# Fitting a minibinder to ribosomal protein bS6

How does a small protein hold on to a surface where greasy side chains sit among charged ones? It must cover the hydrocarbon without stranding the charges away from water. That is the problem posed by small ribosomal subunit protein bS6 from Buchnera aphidicola subsp. Baizongia pistaciae. The structures and outcomes here are computed by a model, so they are plausible predictions that have not been verified by measurement.

The target sequence: MRHYEIILLIHPDCSEKLPIMIEKFKKLVIGYKGRIHRLEDWGRRQLAYSINKLHKAHYFLMNIEVPSNCIQDLSNTFRYDDLVIRNIIMHVKKSVTEISPMLKSKEDKLDKKDRVVVS

The starting 85-residue binder: GGPIEIIRKKDPNGSVLILVRRDDKYYAAHVMPGTSIYEIAEITKEQWEELEKDKKLFFDIANGLKTEYVRSAEEALKVALEKLN

Predicted complex (target, then binder):
């Protein structure tokens, strides 16, 4: 049993189908005797840059506890659903999920292309 | 192996593309809108050349690829470098 954070980017015109989709995902988790710790519906959100020529997406977050074979089945389910634009699945550890990006350095925020060669 | 080349392309709108290559292996990573999460894919030489010219093509290219996700640009680079070894 491992903990996963899942973020789904779903086609913006799917709002009527969303409850049915979410129930399907929940039943799959329960079928593997998994636990659902959080479900957050972030609604339709404007995208600062497009994906699949879409400028909006419906964001949905799940925190679940499942065996690894469950996550494989979930991943396949998301990939074959035409309404799921992206399925972000990440393993998380309960007490160590506080990893922050390195956003303090000016070098990490350069506006121009940098080319670095390392051997 | 040969030298590792890393290219970073950023826009003010928050778009960030990271391109990494060594020998005949090419990787691309792009931040997902509204997050700090990066989508990473192994790409072809032709796709690398397209992305070097136009980073907006990343998500169209990634649609046909096996991809994975990491929580930061630093982790994206680390994963790419590990796969290049």
């Amino acid at each position: 049993m491992r903990h996963y954070e899942i973020i789904l980017l779903i086609h913006p015109d799917c709002s009527e189908k969303l409850p049915i989709m979410i129930e399907k995902f929940k039943k799959l988790v329960i079928g593997y005797k998994g636990r659902i710790h959080r479900l957050e519906d972030w609604g339709r959100r404007q995208l600062a840059y497009s994906i699949n020529k879409l400028h909006k997406a419906h964001y949905f977050l799940m925190n679940i506890e499942v065996p690894s074979n469950c996550i494989q089945d979930l991943s396949n389910t998301f990939r074959y659903d035409d309404l799921v634009i992206r399925n972000i699945i990440m393993h998380v550890k309960k007490s160590v999920t506080e990893i922050s990006p390195m956003l303090k350095s000016k070098e990490d925020k350069l506006d121009k292309k940098d080319r670095v060669v390392v051997s | 192996g040969g030298p590792i080349e890393i290219i970073r392309k950023k826009d003010p709108n928050g778009s960030v593309l990271i391109l990494v290559r060594r020998d005949d292996k090419y990787y691309a990573a792009h931040v997902m809108p509204g997050t700090s999460i990066y989508e990473i894919a192994e790409i072809t030489k032709e796709q690398w050349e397209e992305l070097e010219k136009d980073k907006k093509l990343f998500f169209d290219i990634a649609n046909g690829l096996k991809t994975e996700y990491v929580r930061s640009a630093e982790e994206a680079l680390k994963v790419a470098l590990e796969k290049l070894n």

The binder's first strand pairs with the target's charged tail, while other segments meet the regions around target Tyr49 and Ile88. Each candidate makes substitutions in the parent sequence, the best binder so far.

## Loops and strands near target Tyr49

Binder Ile6 pairs its backbone with target Val116, while the loop residue Pro33 nestles against target Leu47, Tyr49 and Ile51. How should Ile6Met/Pro33Ala rank against the parent sequence? Far below it in predicted binding. No reliable pose emerges. Losing proline's rigid, nonpolar ring may be responsible, though the methionine could also contribute.

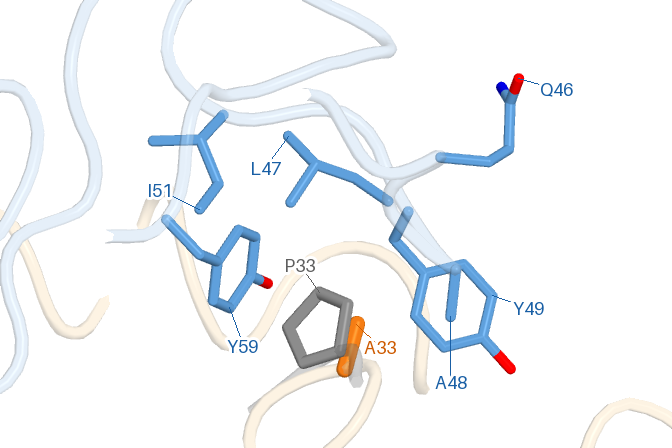
Pro33Ala near target Leu47, Tyr49, Ile51 and Tyr59, with the old side chain gray, the new one orange and target residues blue. Each close-up shows one of several predicted models, with close polar atoms joined by dashes; a bond that most other predictions lack is treated as absent in the text.

Ser15, on the binder's second strand, rests against target Tyr49, and Asp60, on its second helix, grazes target Asn52. Is Ser15Val/Asp60Ala expected to bind worse? Yes, far worse. The model cannot place this binder with confidence. Both substitutions remove polar groups, but the modest original contacts do not explain so large a loss.

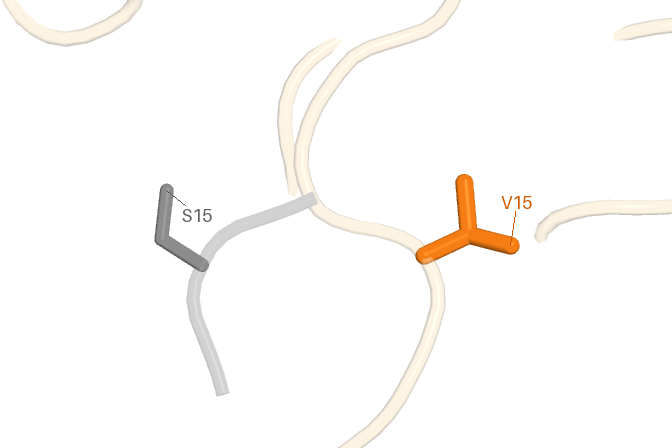
Ser15Val, with the old binder laid onto the new pose and no target residue close enough to draw.

Neither Gly34, in a binder loop, nor Trp48, in its first helix, touches the target consistently. What verdict does Gly34Tyr/Trp48Phe earn? Favourable: predicted binding rises greatly, and this becomes the parent sequence. Tyr34 lies against target Arg45, Gln46, Tyr59 and Met102 and hydrogen-bonds to the backbone of that glutamine. Binder Asp11 and Lys55 gain hydrogen bonds to target Tyr49, which loses some other contacts. Since Phe48 has no steady target partner, the tyrosine's broad ring is the likelier cause, although neither substitution is tested alone.

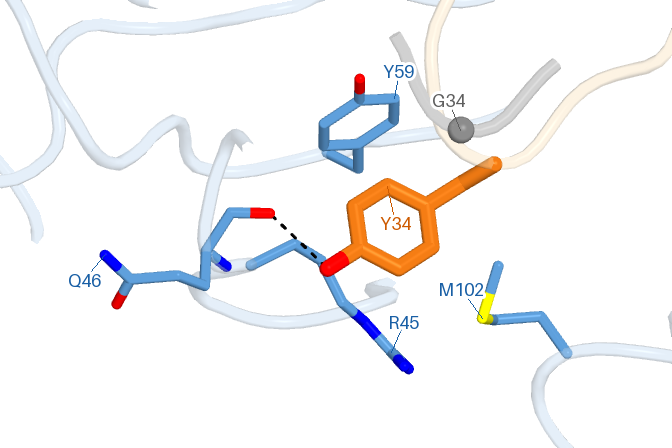
Gly34Tyr with target Arg45, Gln46, Tyr59 and Met102.

## Across the face from target Tyr49 to Met90

His30, on the binder's third strand, skims target Tyr49, and its loop residue Ile37 sits against target Ile88 and Met90. Does binding go up, go down or stay flat after His30Val/Ile37Met? Sharply down, the model predicts. Val30 presses on the tyrosine and Met37 keeps isoleucine's partners, but binder Asp11 loses its hydrogen bond and binder Pro33 leaves target Leu47. The new side chains may fit at their neighbours' expense.

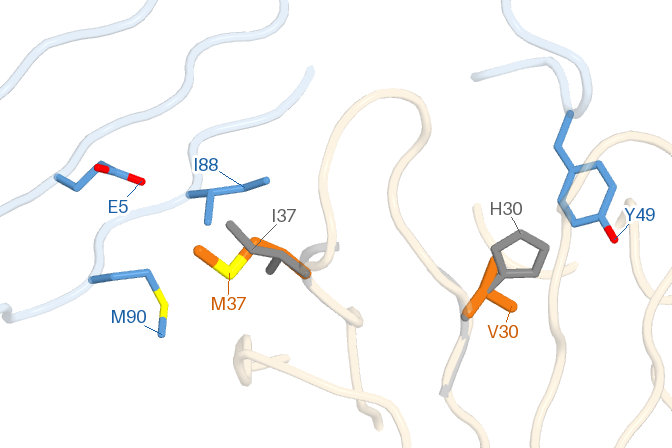
His30Val/Ile37Met with target Glu5, Tyr49, Ile88 and Met90, the old binder overlaid on the new pose.

Binder Phe59, in the second helix, leans on target Ile51 and makes a backbone hydrogen bond to target Arg86. Does binding survive His30Tyr/Phe59Trp intact? No, it is predicted to weaken. Trp59 keeps those contacts and Tyr30 meets target Tyr49, but binder Ser15 and Lys55 let go of that tyrosine, perhaps because the larger rings crowd the area.

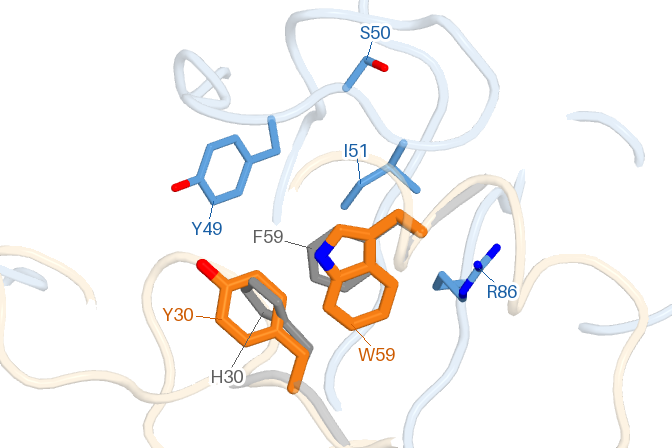
His30Tyr/Phe59Trp with target Tyr49, Ile51 and Arg86, the old binder overlaid.

Binder Ala62, also in the second helix, only brushes target Arg86, much as binder His30 does target Tyr49. Is binding lower or higher after His30Ser/Ala62Met? Neither: the prediction is essentially unchanged, and the parent sequence stays. The pose shifts, Ser30 has no stable contact and Met62 still hardly reaches the arginine. Neither position seems to bear much load here.

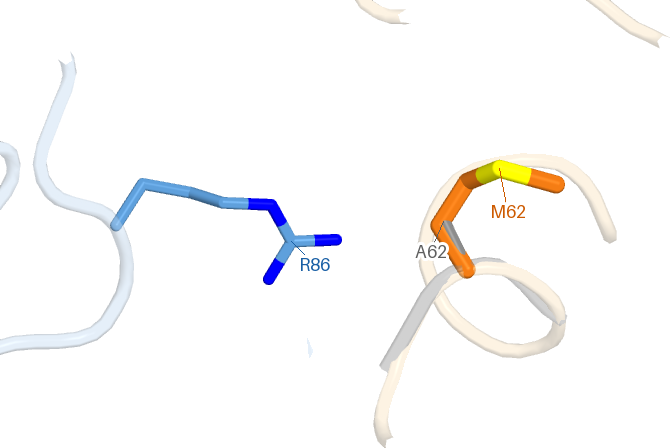
Ala62Met beside target Arg86.

Binder Pro33 rests on target Leu47 and Ile51, while Glu39, on the fourth strand, forms a salt bridge with target Arg86. Where does Pro33Trp/Glu39Lys rank? Far below the parent sequence in modelled binding. The binder docks differently, with Trp33 on target Ile88 and Lys39 paired with target Glu5. Added bulk and a positive charge facing arginine could each disfavour the earlier arrangement.

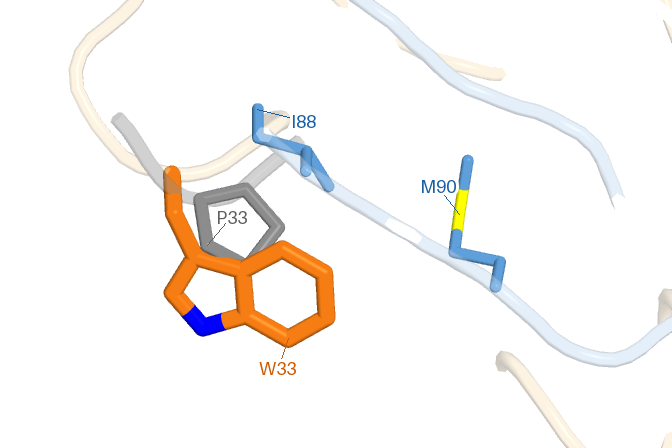
Pro33Trp with target Ile88 and Met90, the old binder overlaid.

On the binder's second helix, Lys56 touches target Tyr49 and Asn63 hydrogen-bonds to target Asn52 and Arg86. Is Lys56Tyr/Asn63His going to bind worse? Yes, though only slightly in the prediction. In a shifted pose, Tyr56 stays on target Tyr49 and His63 retains only the asparagine partner. Binder Asp11 and Lys55 lose their hydrogen bonds to target Tyr49, which may outweigh contacts gained elsewhere.

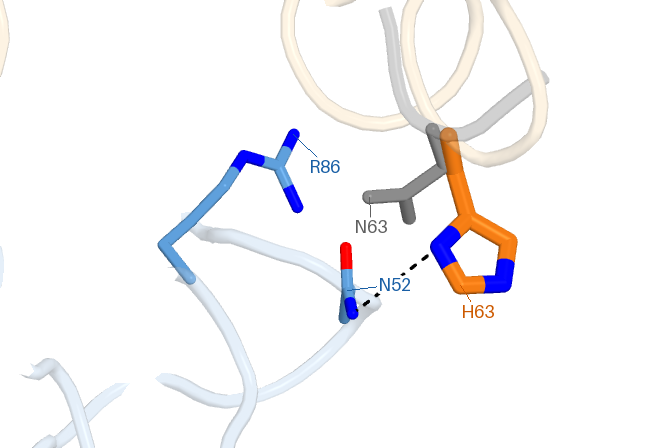
Asn63His with target Asn52 and Arg86.

Lys10, on the binder's first strand, has no lasting target contact, whereas binder Tyr34 lies against target Arg45, Gln46, Tyr59 and Met102. What is the verdict on Lys10Tyr/Tyr34Gly? Unfavourable: computed binding falls steeply. No convincing pose remains, plausibly because glycine cannot replace the ring's packing, though Tyr10 may share the blame.

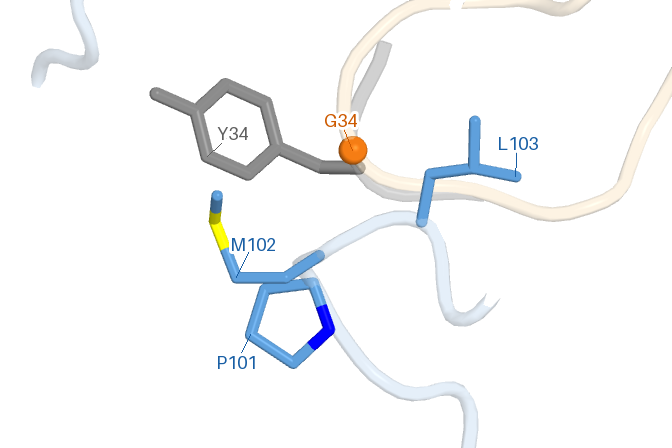
Tyr34Gly with target Pro101, Met102 and Leu103, the old binder overlaid.

Binder Tyr69, on the fifth strand, contacts target Ile88, while binder His30 sits at the fringe of target Tyr49. Is binding up, down or flat after His30Met/Tyr69Trp? Down, according to the model. The pose shifts, Met30 settles on target Tyr49, and Trp69 spreads across target Arg86, Ile88 and Met90. Binder Arg71 loses a hydrogen bond to the backbone of target His91, but the contacts offer no clear explanation.

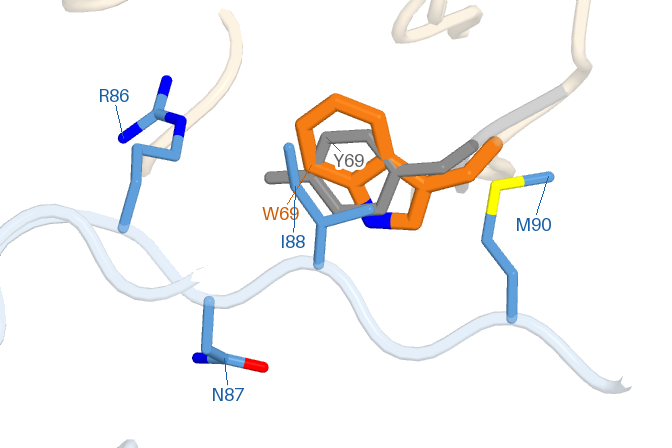
Tyr69Trp with target Arg86, Asn87, Ile88 and Met90.

## The surroundings of target Tyr49 and Tyr59

Binder Asp11, in a loop, hydrogen-bonds to target Tyr49, and binder Ser15 lies against the same residue. Does binding survive Asp11Ser/Ser15Glu? Yes, and it is predicted to improve slightly, so both substitutions carry forward. Ser11 makes no persistent contact and Glu15 just grazes target Ala48 and Tyr49. Binder His30 now hydrogen-bonds to that tyrosine, possibly compensating for the bond given up.

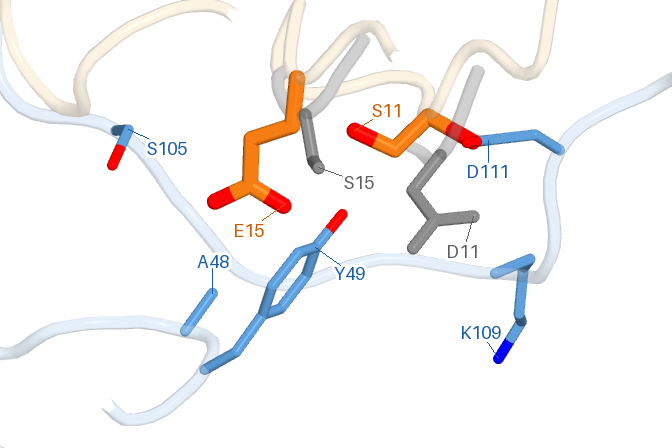
Asp11Ser/Ser15Glu with target Ala48, Tyr49, Ser105, Lys109 and Asp111, the old binder overlaid.

Binder Lys55 leans on target Tyr49, and Phe59, one helical turn away, on target Ile51 and Arg86. Is binding lower or higher after Lys55Phe/Phe59Gln? Much lower, by prediction. The model finds no dependable pose. A polar amide may be a poor replacement for a ring beside isoleucine, although the lost lysine could matter too.

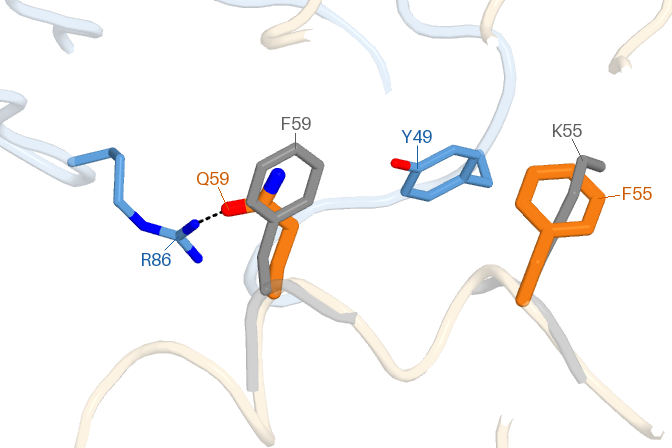
Lys55Phe/Phe59Gln with target Tyr49 and Arg86, the old binder overlaid.

Binder Tyr34 still covers the patch around target Gln46, and binder Asn63 links target Asn52 and Arg86. How does Tyr34Gly/Asn63Gln rank against the parent sequence? Far below it in expected binding. The binder's placement becomes uncertain, as it does in the earlier candidate that removes Tyr34, which points toward the missing ring without isolating it.

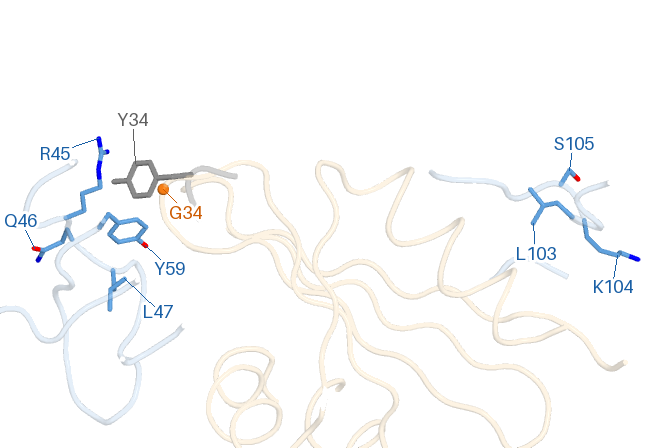
Tyr34Gly with target Arg45, Gln46, Tyr59 and Leu103.

In the binder's loops, Pro12 lacks a regular target partner and Thr35 lightly touches target Ile7. Is Pro12Trp/Thr35Leu expected to bind worse? Yes, by a wide margin. There is no trustworthy pose, and the old contacts say little about why. The bulkier side chains might distort the loops.

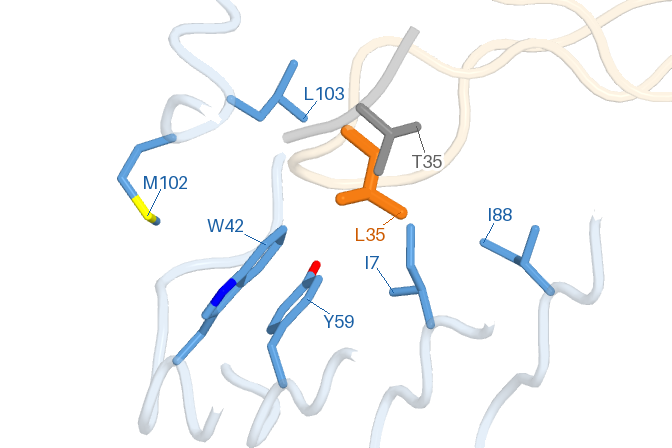
Thr35Leu with target Ile7, Trp42, Tyr59 and Ile88.

## The target's tail and polar rim

Lys9 and Lys10, on the binder's first strand, have no steady hold on the target at this point. What verdict goes to Lys9Trp/Lys10Arg? Favourable: predicted binding rises slightly, giving a new parent sequence. Trp9 lies against target Lys113, while Arg10 pairs its backbone with target Lys112 and forms a salt bridge with target Asp114. Longer strand pairing, complementary charge and a ring against lysine's hydrocarbon stem could all help.

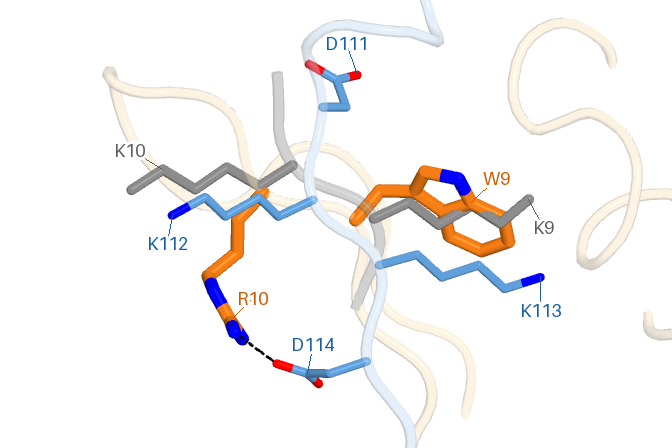
Lys9Trp/Lys10Arg with target Asp111, Lys112, Lys113 and Asp114.

Binder Asn63 hydrogen-bonds to target Asn52 and Arg86, and the loop residue Arg71 forms a salt bridge with target Glu5 while touching target Met90. Is binding up, down or flat after Asn63Gln/Arg71Lys? About flat in the model, so the parent sequence is kept. Gln63 rests on target Asn52 and Lys71 on target Met90, without the old polar bonds. New contacts with target Ser105 and Lys106 may offset the loss.

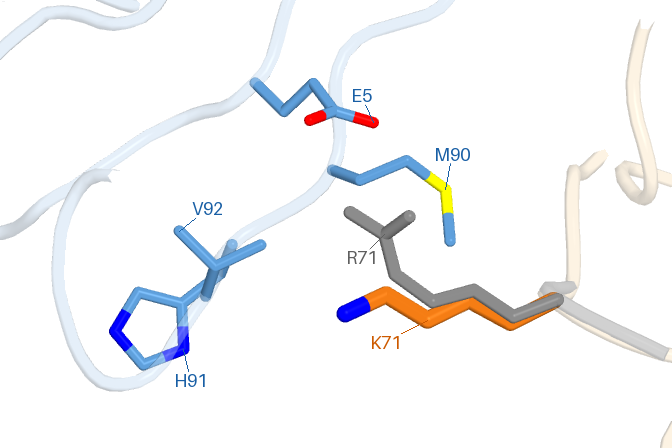
Arg71Lys with target Glu5, Met90, His91 and Val92.

## The whole interface

The best design combines Gly34Tyr/Trp48Phe, Asp11Ser/Ser15Glu and Lys9Trp/Lys10Arg. It is predicted to bind far better than the start, with moderate confidence in the modelled interface.

Its sequence: GGPIEIIRWRSPNGEVLILVRRDDKYYAAHVMPYTSIYEIAEITKEQFEELEKDKKLFFDIANGLKTEYVRSAEEALKVALEKLN

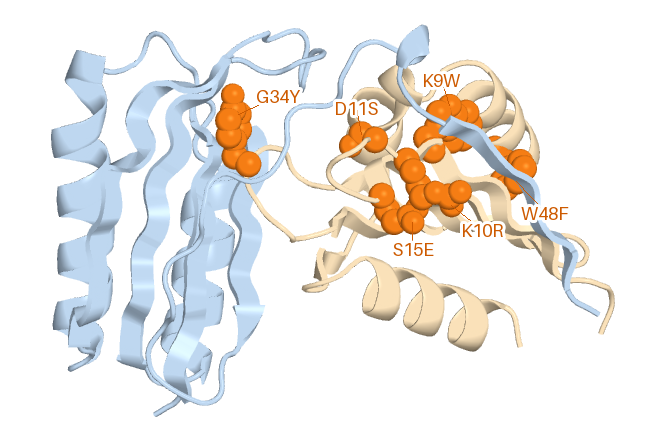
The final complex, with the target pale blue, the binder pale orange and side chains that differ from the start as orange spheres.

The predictions most clearly favour tyrosine at binder position 34, against target Arg45, Gln46 and Tyr59. It arrives with the largest gain, and both candidates that remove it fare badly. They also favour a first strand paired with the target's tail, with Glu5 opposite target Arg115 and, more modestly, Trp9 and Arg10 alongside target Lys113 and Asp114.

Across the target's body, the favoured binder keeps nonpolar Pro33 and Phe59 against target Ile51, Met32, Ile37 and Tyr69 around target Ile88, and acidic Glu39 facing target Arg86. The polar bonds of binder Asn63 and Arg71 appear more negotiable.

The predictions discourage replacing binder Pro33 or Phe59, reversing the charge at position 39, or enlarging loop positions 12 and 35 together. Candidates with valine, tyrosine or methionine at binder position 30 also lose, while the one with serine holds level. Because every substitution comes paired with another, these preferences remain inferences, but they suggest that extra hydrophobic bulk is a poor bargain when it disturbs neighbouring contacts.